The target is the 9.5 kDa culture filtrate antigen cfp10A from Micrococcaceae.

Target sequence: MDMITVEVPSVLSSALEGQRSLQVPLPAEGTVRALLEVLGAQYPVFARRVRDERGEIRRYVNIFVGPENIRDLSGLDSQLYPGRTVLIMQSVAGG

Starting nanobody, numbered sequentially along the chain: QVQLVESGGGVVQPGRSLRLSCAASGFTSGIIHMGWYRQAPGKQRELVARISLFNDTINYADSVKGRFTISRDNSKNTMYLQMNSLKPEDTAVYYCAALVLITSYSLYQYWGQGTQVTVSS

Computed backbone of the complex, before any changes:
């Protein structure tokens, strides 16, 4: 069974029942979009904190697959591989 | 400027213990993960143990779970790997690694030079 580790900051963990690290089965499509849809089906508040109403990643949210920011890849269509860690981070504007 | 320097490797008999150390310098903030990887001859480098400073979680490879313990001493900026009940299959070069947030948008993976661990009778 192929799993993806999702790590989130403490501030987002309240929307995930207090979890800071989750094991999510690799979606059939293998994309970040598919991963977020799986999580959003279980955790709708979390979904709204990561993506806006148009489905775009919120400006202050950064998602990394390994060391790579998906904004430097294919965005939500970026590929996931088994055993990779997805980091979902918030940046603070102005520091 | 950033450096990771491993120490503590050696040759030991099966069943014995070793403790690896990784001295980190040039880091101020922004470290996301610190961990140990290993590479045996002819094999790909694999994760052994990792501390996430991002969310304070620890992850171990299944093959070392219960035998190895990763820890970190923030006051000395040093990470350790306690390796107990060593087996011949643990023979490898062990690398210290750090994943660092270098801008709000990018991460970078730093590697040490490695330290040899050999488990043989």
């Amino acid at each position: 069974m192929d799993m993806i580790t999702v790590e989130v900051p403490s501030v987002l963990s309240s929307a995930l029942e207090g979890q800071r690290s989750l094991q999510v089965p690799l979606p059939a499509e293998g994309t970040v979009r598919a991963l977020l849809e799986v999580l959003g089906a279980q955790y709708p508040v979390f979904a709204r904190r990561v993506r806006d109403e148009r489905g775009e990643i919120r400006r202050y949210v950064n998602i990394f697959v390994g060391p790579e920011n998906i904004r430097d890849l294919s965005g939500l269509d970026s590929q996931l591989y088994p055993g990779r860690t997805v980091l979902i981070m918030q940046s603070v504007a102005g520091g | 400027q950033v450096q990771l320097v491993e120490s503590g490797g050696g040759v030991v008999q099966p069943g014995r213990s070793l403790r690896l150390s990784c001295a980190a310098s040039g880091f101020t903030s922004g470290i996301i993960h610190m961990g140990w990887y290993r590479q045996a001859p002819g094999k790909q480098r694999e994760l052994v143990a990792r501390i996430s400073l991002f969310n304070d979680t620890i992850n171990y490879a299944d093959s070392v779970k219960g035998r190895f313990t990763i820890s970190r001493d923030n006051s000395k900026n040093t990470m350790y790997l306690q390796m107990n009940s060593l087996k011949p299959e643990d023979t490898a070069v062990y690398y210290c690694a750090a994943l660092v947030l270098i801008t709000s948008y990018s991460l970078y993976q730093y590697w040490g030079q490695g330290t040899q661990v050999t488990v043989s009778s």

All structures and binding effects described here are inferred by computation rather than measured.

The first variant makes the substitutions N55S/Y105S in the binder. In CDR2, N55 lies against the target's R20 and hydrogen-bonds with it, while in CDR3 the backbone of Y105 bonds to the target's N69. The result is a large predicted gain, and this variant becomes the template, the design on which further substitutions are made. S55 stays against R20 and adds a hydrogen bond to the target's E7, and S105 keeps the bond to N69. The binder's H33 also reaches the target's L87, and the backbone of the binder's F54 bonds to R20. A small hydroxyl probably suits the space beside the E7 carboxylate, although either substitution could be responsible.

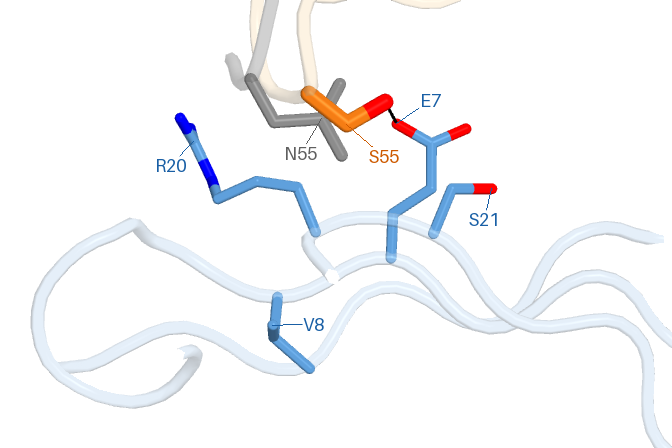
N55S near the target's E7, V8, R20 and S21, with the old side chain in gray, the new one in orange and target residues in blue. These views use one predicted model apiece and draw its polar contacts as dashes; the description keeps to bonds found in a majority of the models.

S55N/T57H/L107I changes the serine bonded to the target's E7, a CDR2 threonine resting on the target's S21, and a CDR3 leucine lying against the target's F64 and P67. Predicted affinity is far lower than the template's. No reliable bound arrangement emerges, so there are no new contacts to interpret. Losing the serine hydroxyl may contribute, as may the bulkier histidine or the different branching of isoleucine.

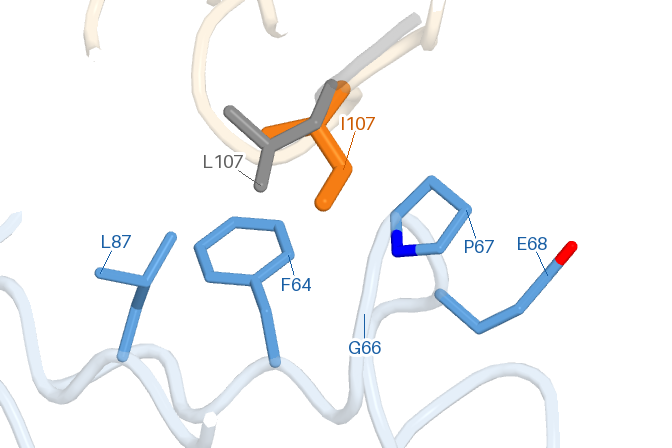
L107I, with the variant laid onto the template's pose, near the target's F64, G66, P67 and L87.

In I32V/S52N, the CDR1 residue I32 starts out against the target's L87 and M89, and the CDR2 residue S52 hydrogen-bonds to the target's E7. This variant is expected to be a much weaker binder, and it cannot be placed on the target with confidence. Valine may be too short for the hydrophobic contact, or asparagine too large for the space beside E7.

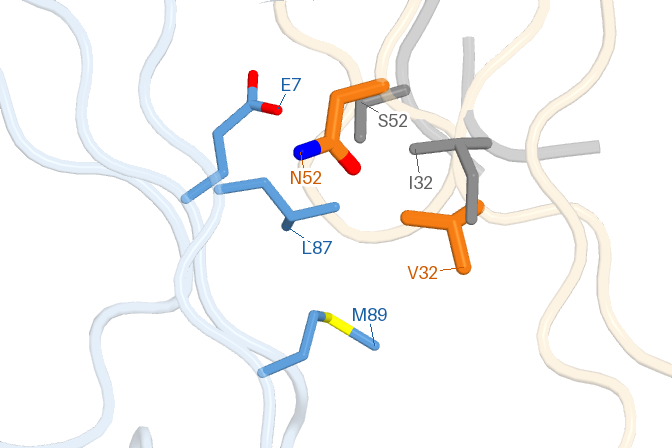
I32V/S52N with the target's E7, L87 and M89.

Next comes F54L/T57S/S104G. The ring of F54, in CDR2, spreads across the target's E7, V8, P9, L87 and M89. T57 rests on the target's S21, and S104 in CDR3 only grazes the target's N62 and S91. The predicted loss is large. L54 still meets E7, V8 and P9 but gives up L87, M89 and the backbone bond to the target's R20. S57 hardly reaches S21, while G104 gains a backbone bond to N62. The binder's I32 and H33 also leave L87, and its L99 leaves the target's P67, suggesting a general loosening of the hydrophobic contacts.

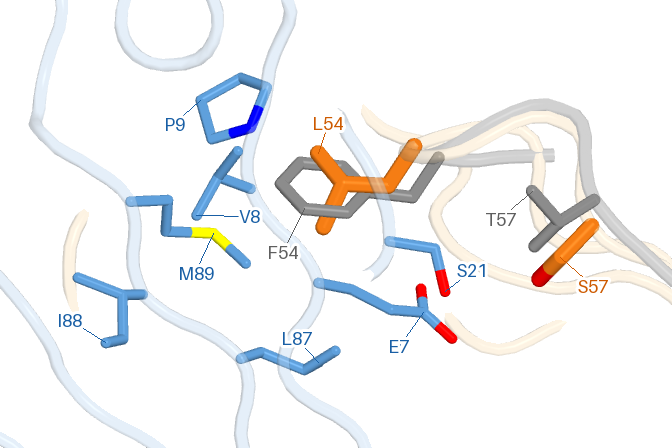
F54L/T57S with the target's E7, V8, P9, S21, L87 and M89.

F54L/S104G replaces the same broadly contacting ring and lightly contacting serine, but leaves the binder's T57 in place. Predicted affinity is lower than the template's. Here L54 keeps the partners of the phenylalanine, and G104 makes no lasting contact. However, the binder's I32 comes away from the target's L87 and M89, and its H33 no longer presses against the target's E7. The ring may therefore help seat its neighbors. Since the loss is milder than in the previous variant, threonine appears preferable to serine at position 57, at least in this combination.

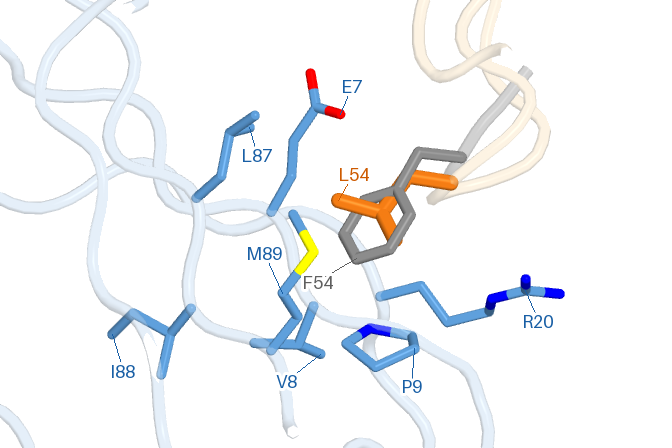
F54L among the target's E7, V8, P9, R20, L87 and M89.

F54T/L99W alters that ring together with L99, a CDR3 residue that touches the target's P67. A large predicted loss follows, with no dependable model of the complex. Threonine probably covers too little of the hydrophobic surface, and tryptophan may crowd the proline, but the two effects cannot be separated.

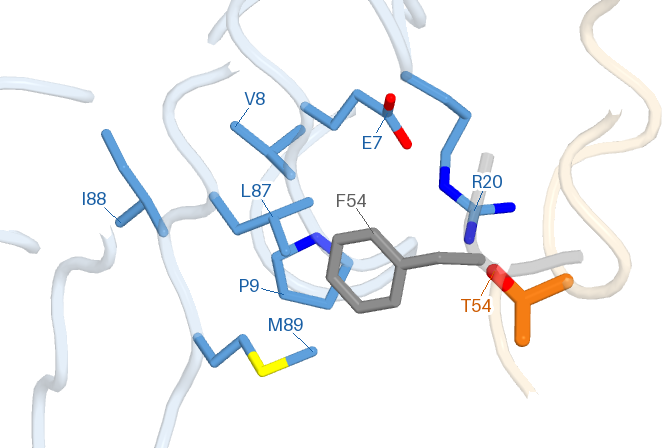
F54T, with the variant superimposed on the template's pose, near the target's V8, P9, L87 and M89.

In N59H/L107F, the old CDR2 asparagine only brushes the target's Q23, whereas L107 sits against the target's F64 and P67. The variant is expected to be a far weaker binder, and its position on the target is uncertain. One possibility is that a rigid aromatic ring does not fit where leucine does, although an effect of H59 cannot be excluded.

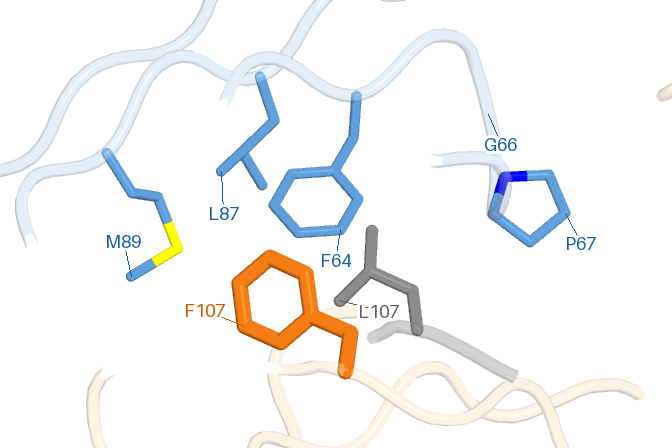
L107F with the target's F64, G66, P67, L87 and M89.

F54V changes only the residue spanning the target's E7, V8, P9, L87 and M89. Predicted affinity is lower. V54 retains just V8 and L87 and loses the backbone bond to the target's R20. The binder's H33 fits less closely against E7 and L87, though its S104 gains a backbone bond to the target's N62. Being hydrophobic is apparently not enough at position 54, where the side chain also needs the reach to bridge separate stretches of the target chain.

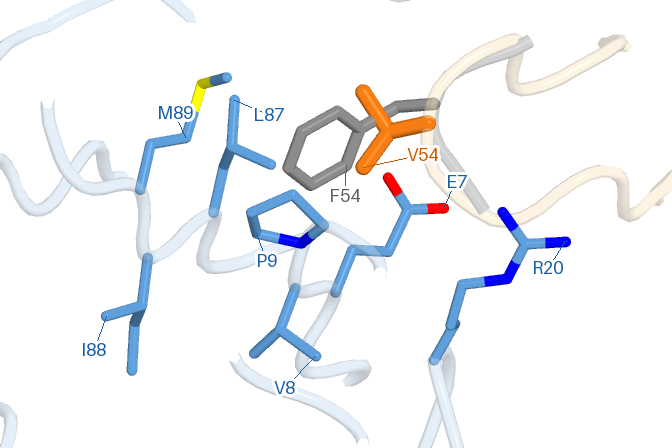
F54V among the target's E7, V8, P9, R20, L87 and M89.

T57D/S104T/S105Y involves the threonine on the target's S21, the serine near the target's N62 and S91, and the serine whose backbone bonds to the target's N69. Together they give a predicted loss. D57 still touches S21, and T104 makes only glancing contact. Y105 keeps the N69 bond and leans on N62, while the binder's L101 settles against the target's M89. These contacts do not explain the loss.

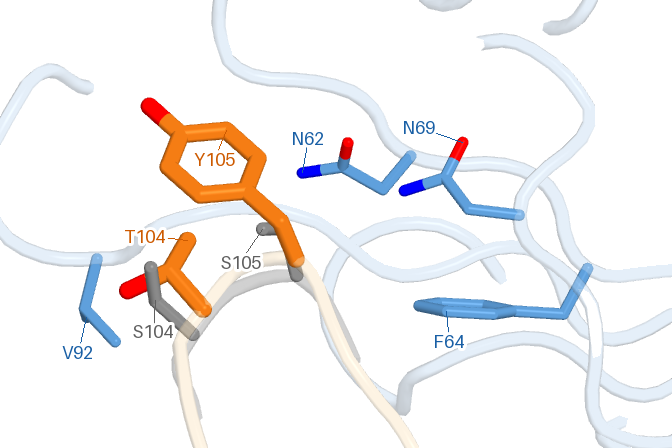
S104T/S105Y with the target's N62, F64, N69 and V92.

L101R replaces a CDR3 leucine that scarcely reaches the target's M89. Predicted affinity is higher, and the variant becomes the new template. R101 lies against M89, with no salt bridge apparent. Elsewhere, the binder's S104 gains a backbone bond to the target's N62 and its Q109 meets the target's P67, although its I32 loses contact with M89. The long aliphatic portion of arginine may supply reach that leucine lacks and help CDR3 settle onto the surface.

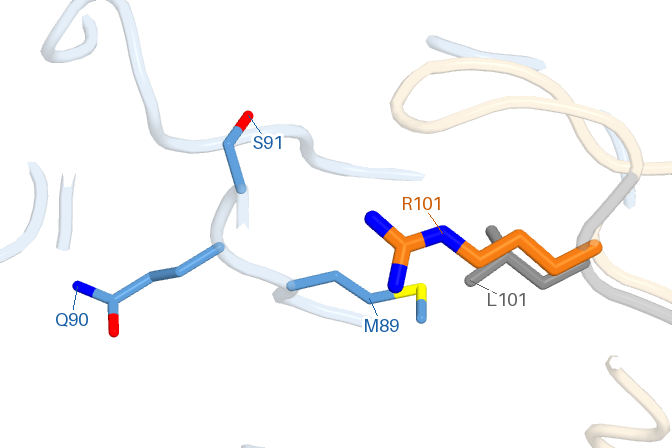
L101R beside the target's M89, Q90 and S91.

S105T/S106R/Q109E lies wholly within CDR3. In the template, S105 bonds through its backbone to the target's N69, S106 skims the target's F64, and Q109 rests on the target's P67. This variant is expected to be a stronger binder, and all three substitutions join the template. T105 and R106 contact the target much as the serines do. E109 stays on P67 and forms a salt bridge with the target's R84, and the binder's R50 adds a hydrogen bond to the backbone of the target's G83. The new charge pair is a plausible reason, since glutamate adds a negative charge with little change of shape, but its effect is not isolated.

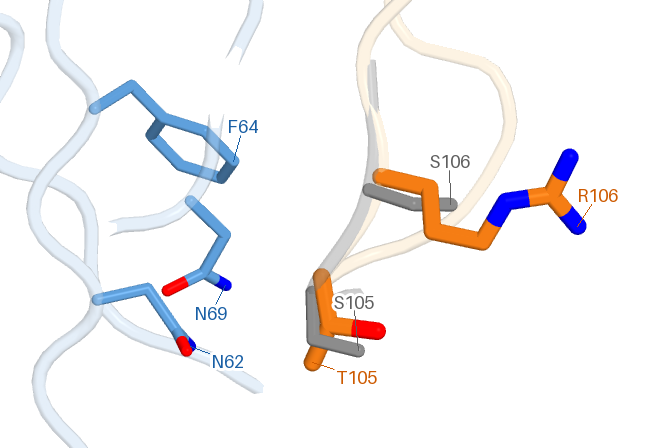
S105T/S106R with the target's N62, F64 and N69.

F54L is now made alone, replacing the ring that covers the target's E7, V8, P9, L87 and M89. The outcome is a predicted loss. L54 keeps E7, V8, P9 and the backbone bond to the target's R20, but no longer touches L87 or M89. The binder's R50 and E109 lose their respective contacts with the target's G83 and P67. A new salt bridge from the binder's D56 to R20, and a hydrogen bond from its R101 to the backbone of the target's Q90, do not compensate. Leucine seems unable to fill this site as well as a flat, broad ring.

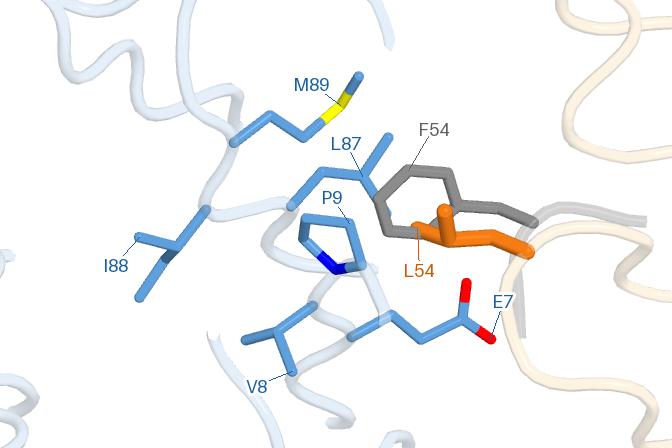
F54L with the target's E7, V8, P9, L87 and M89.

F54I/T105Y changes the same ring along with the threonine whose backbone bonds to the target's N69. Predicted affinity is much lower. I54 touches only the target's V8, while Y105 keeps the N69 bond and contacts the target's N62. The binder's D56 and R101 make the same new bonds as in the previous variant, but its E109 loses both P67 and R84 on the target. Poor filling at position 54 may shift the whole binder, though the tyrosine could also contribute.

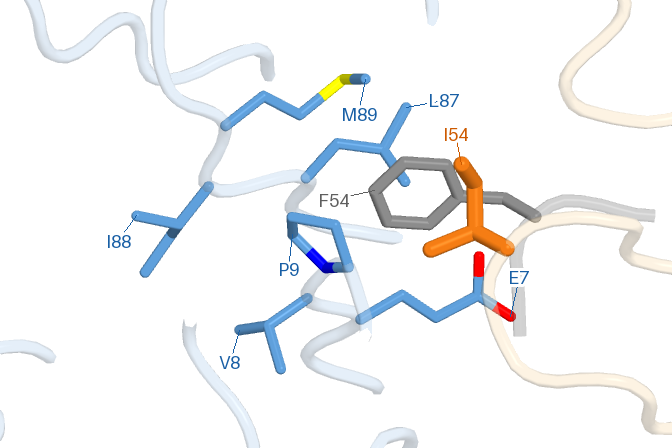
F54I with the target's E7, V8, P9, L87 and M89.

L99H exchanges the leucine on the target's P67 for histidine. This single substitution brings a large predicted loss. H99 touches both G66 and P67 of the target, but the binder's H33 loses the target's T85, and its R50 loses the bond to the target's G83. Proline offers a nonpolar ring and no backbone NH, so a polar imidazole probably gets little in return for shedding water here. Touching more residues need not mean a better fit.

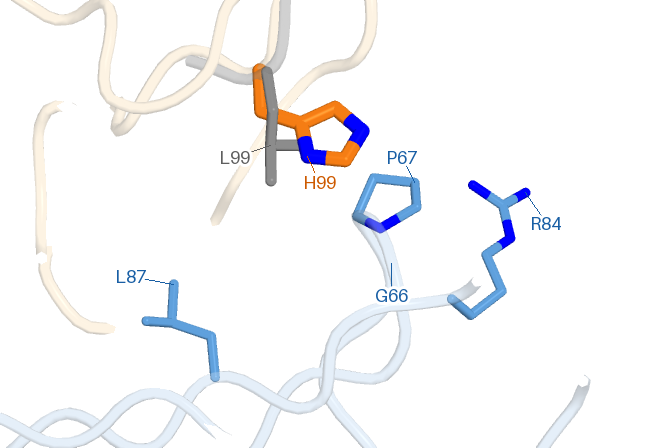
L99H near the target's G66, P67, R84 and L87.

S52Y/S55D/S104Y replaces the serines that hydrogen-bond to the target's E7, together with S104, which in this template rests on the target's S91. The variant is expected to be a much weaker binder, and no convincing complex is obtained. Tyrosine at position 52 may be too bulky, and aspartate at 55 would put a negative charge beside E7. The part played by Y104 is unknown.

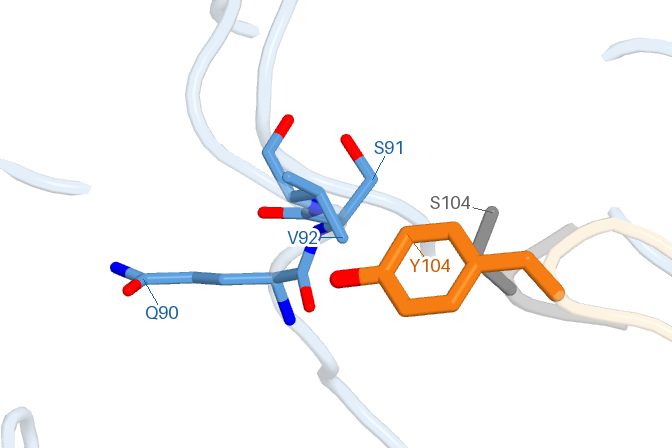
S104Y, with the variant laid onto the template's pose, beside the target's Q90, S91 and V92.

In I32Y/T105Y/L107M, the old I32 contacts the target's L87 and M89, T105 bonds to the target's N69, and L107 lies on the target's F64 and P67. Predicted affinity is far lower. All these contacts persist, and M107 even reaches M89, so the contacts alone offer no explanation. Crowding by the tyrosines or the cost of ordering a flexible methionine are possibilities.

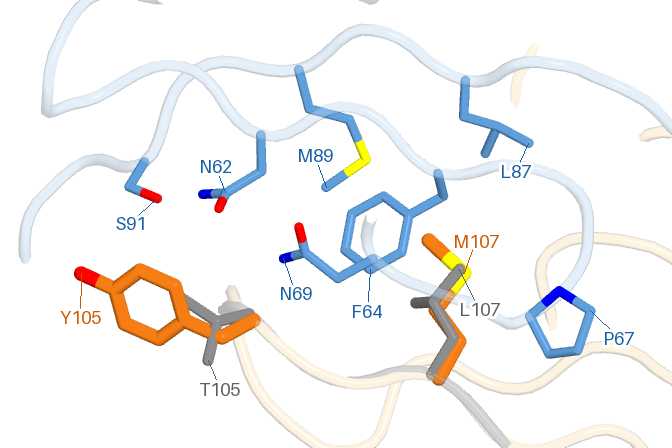
T105Y/L107M with the target's N62, F64, P67, N69 and M89.

The highest-ranked design overall is the template carrying N55S/L101R/Y105T/S106R/Q109E relative to the starting nanobody, and it is expected to be a much stronger binder than that start.

Final sequence: QVQLVESGGGVVQPGRSLRLSCAASGFTSGIIHMGWYRQAPGKQRELVARISLFSDTINYADSVKGRFTISRDNSKNTMYLQMNSLKPEDTAVYYCAALVRITSTRLYEYWGQGTQVTVSS

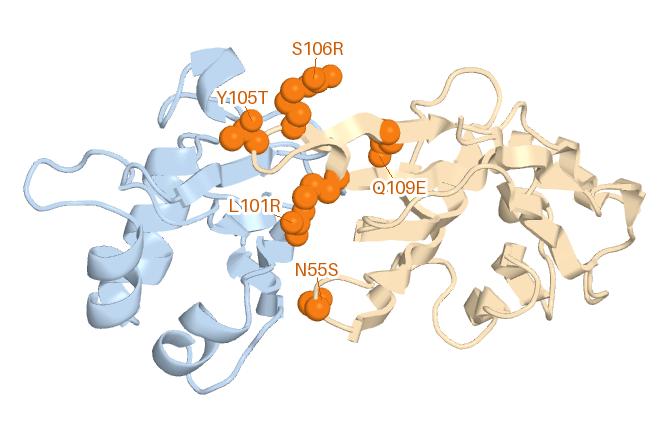
The whole final complex, with the target in pale blue, the binder in pale orange and the side chains that differ from the start as orange spheres.

The predictions favor a binder that surrounds the target's E7 with hydrogen-bond partners: histidine at position 33 and small serines at 52 and 55. Nearby, the binder's R50 bonds to the target's T85 and G83. Position 54 does best with phenylalanine, which bridges from the target's V8 and P9 to its L87 and M89, supported by isoleucine at binder position 32. In CDR3, the favored design has leucine at 99 on the target's P67, and leucine at 107 on the target's F64 and P67. Arginine is preferred to leucine at 101. Serine or threonine at 105, where the bond to the target's N69 comes from the backbone, and glutamate at 109, facing the target's R84, are supported only in combination with other substitutions.

The clearest things to avoid, according to the predictions, are smaller aliphatic side chains at binder position 54 and histidine at 99. With less certainty, because they appear only alongside other changes, the same goes for larger or acidic replacements of the serines around E7, tyrosine at 105, and departures from the binder's I32, T57 and L107.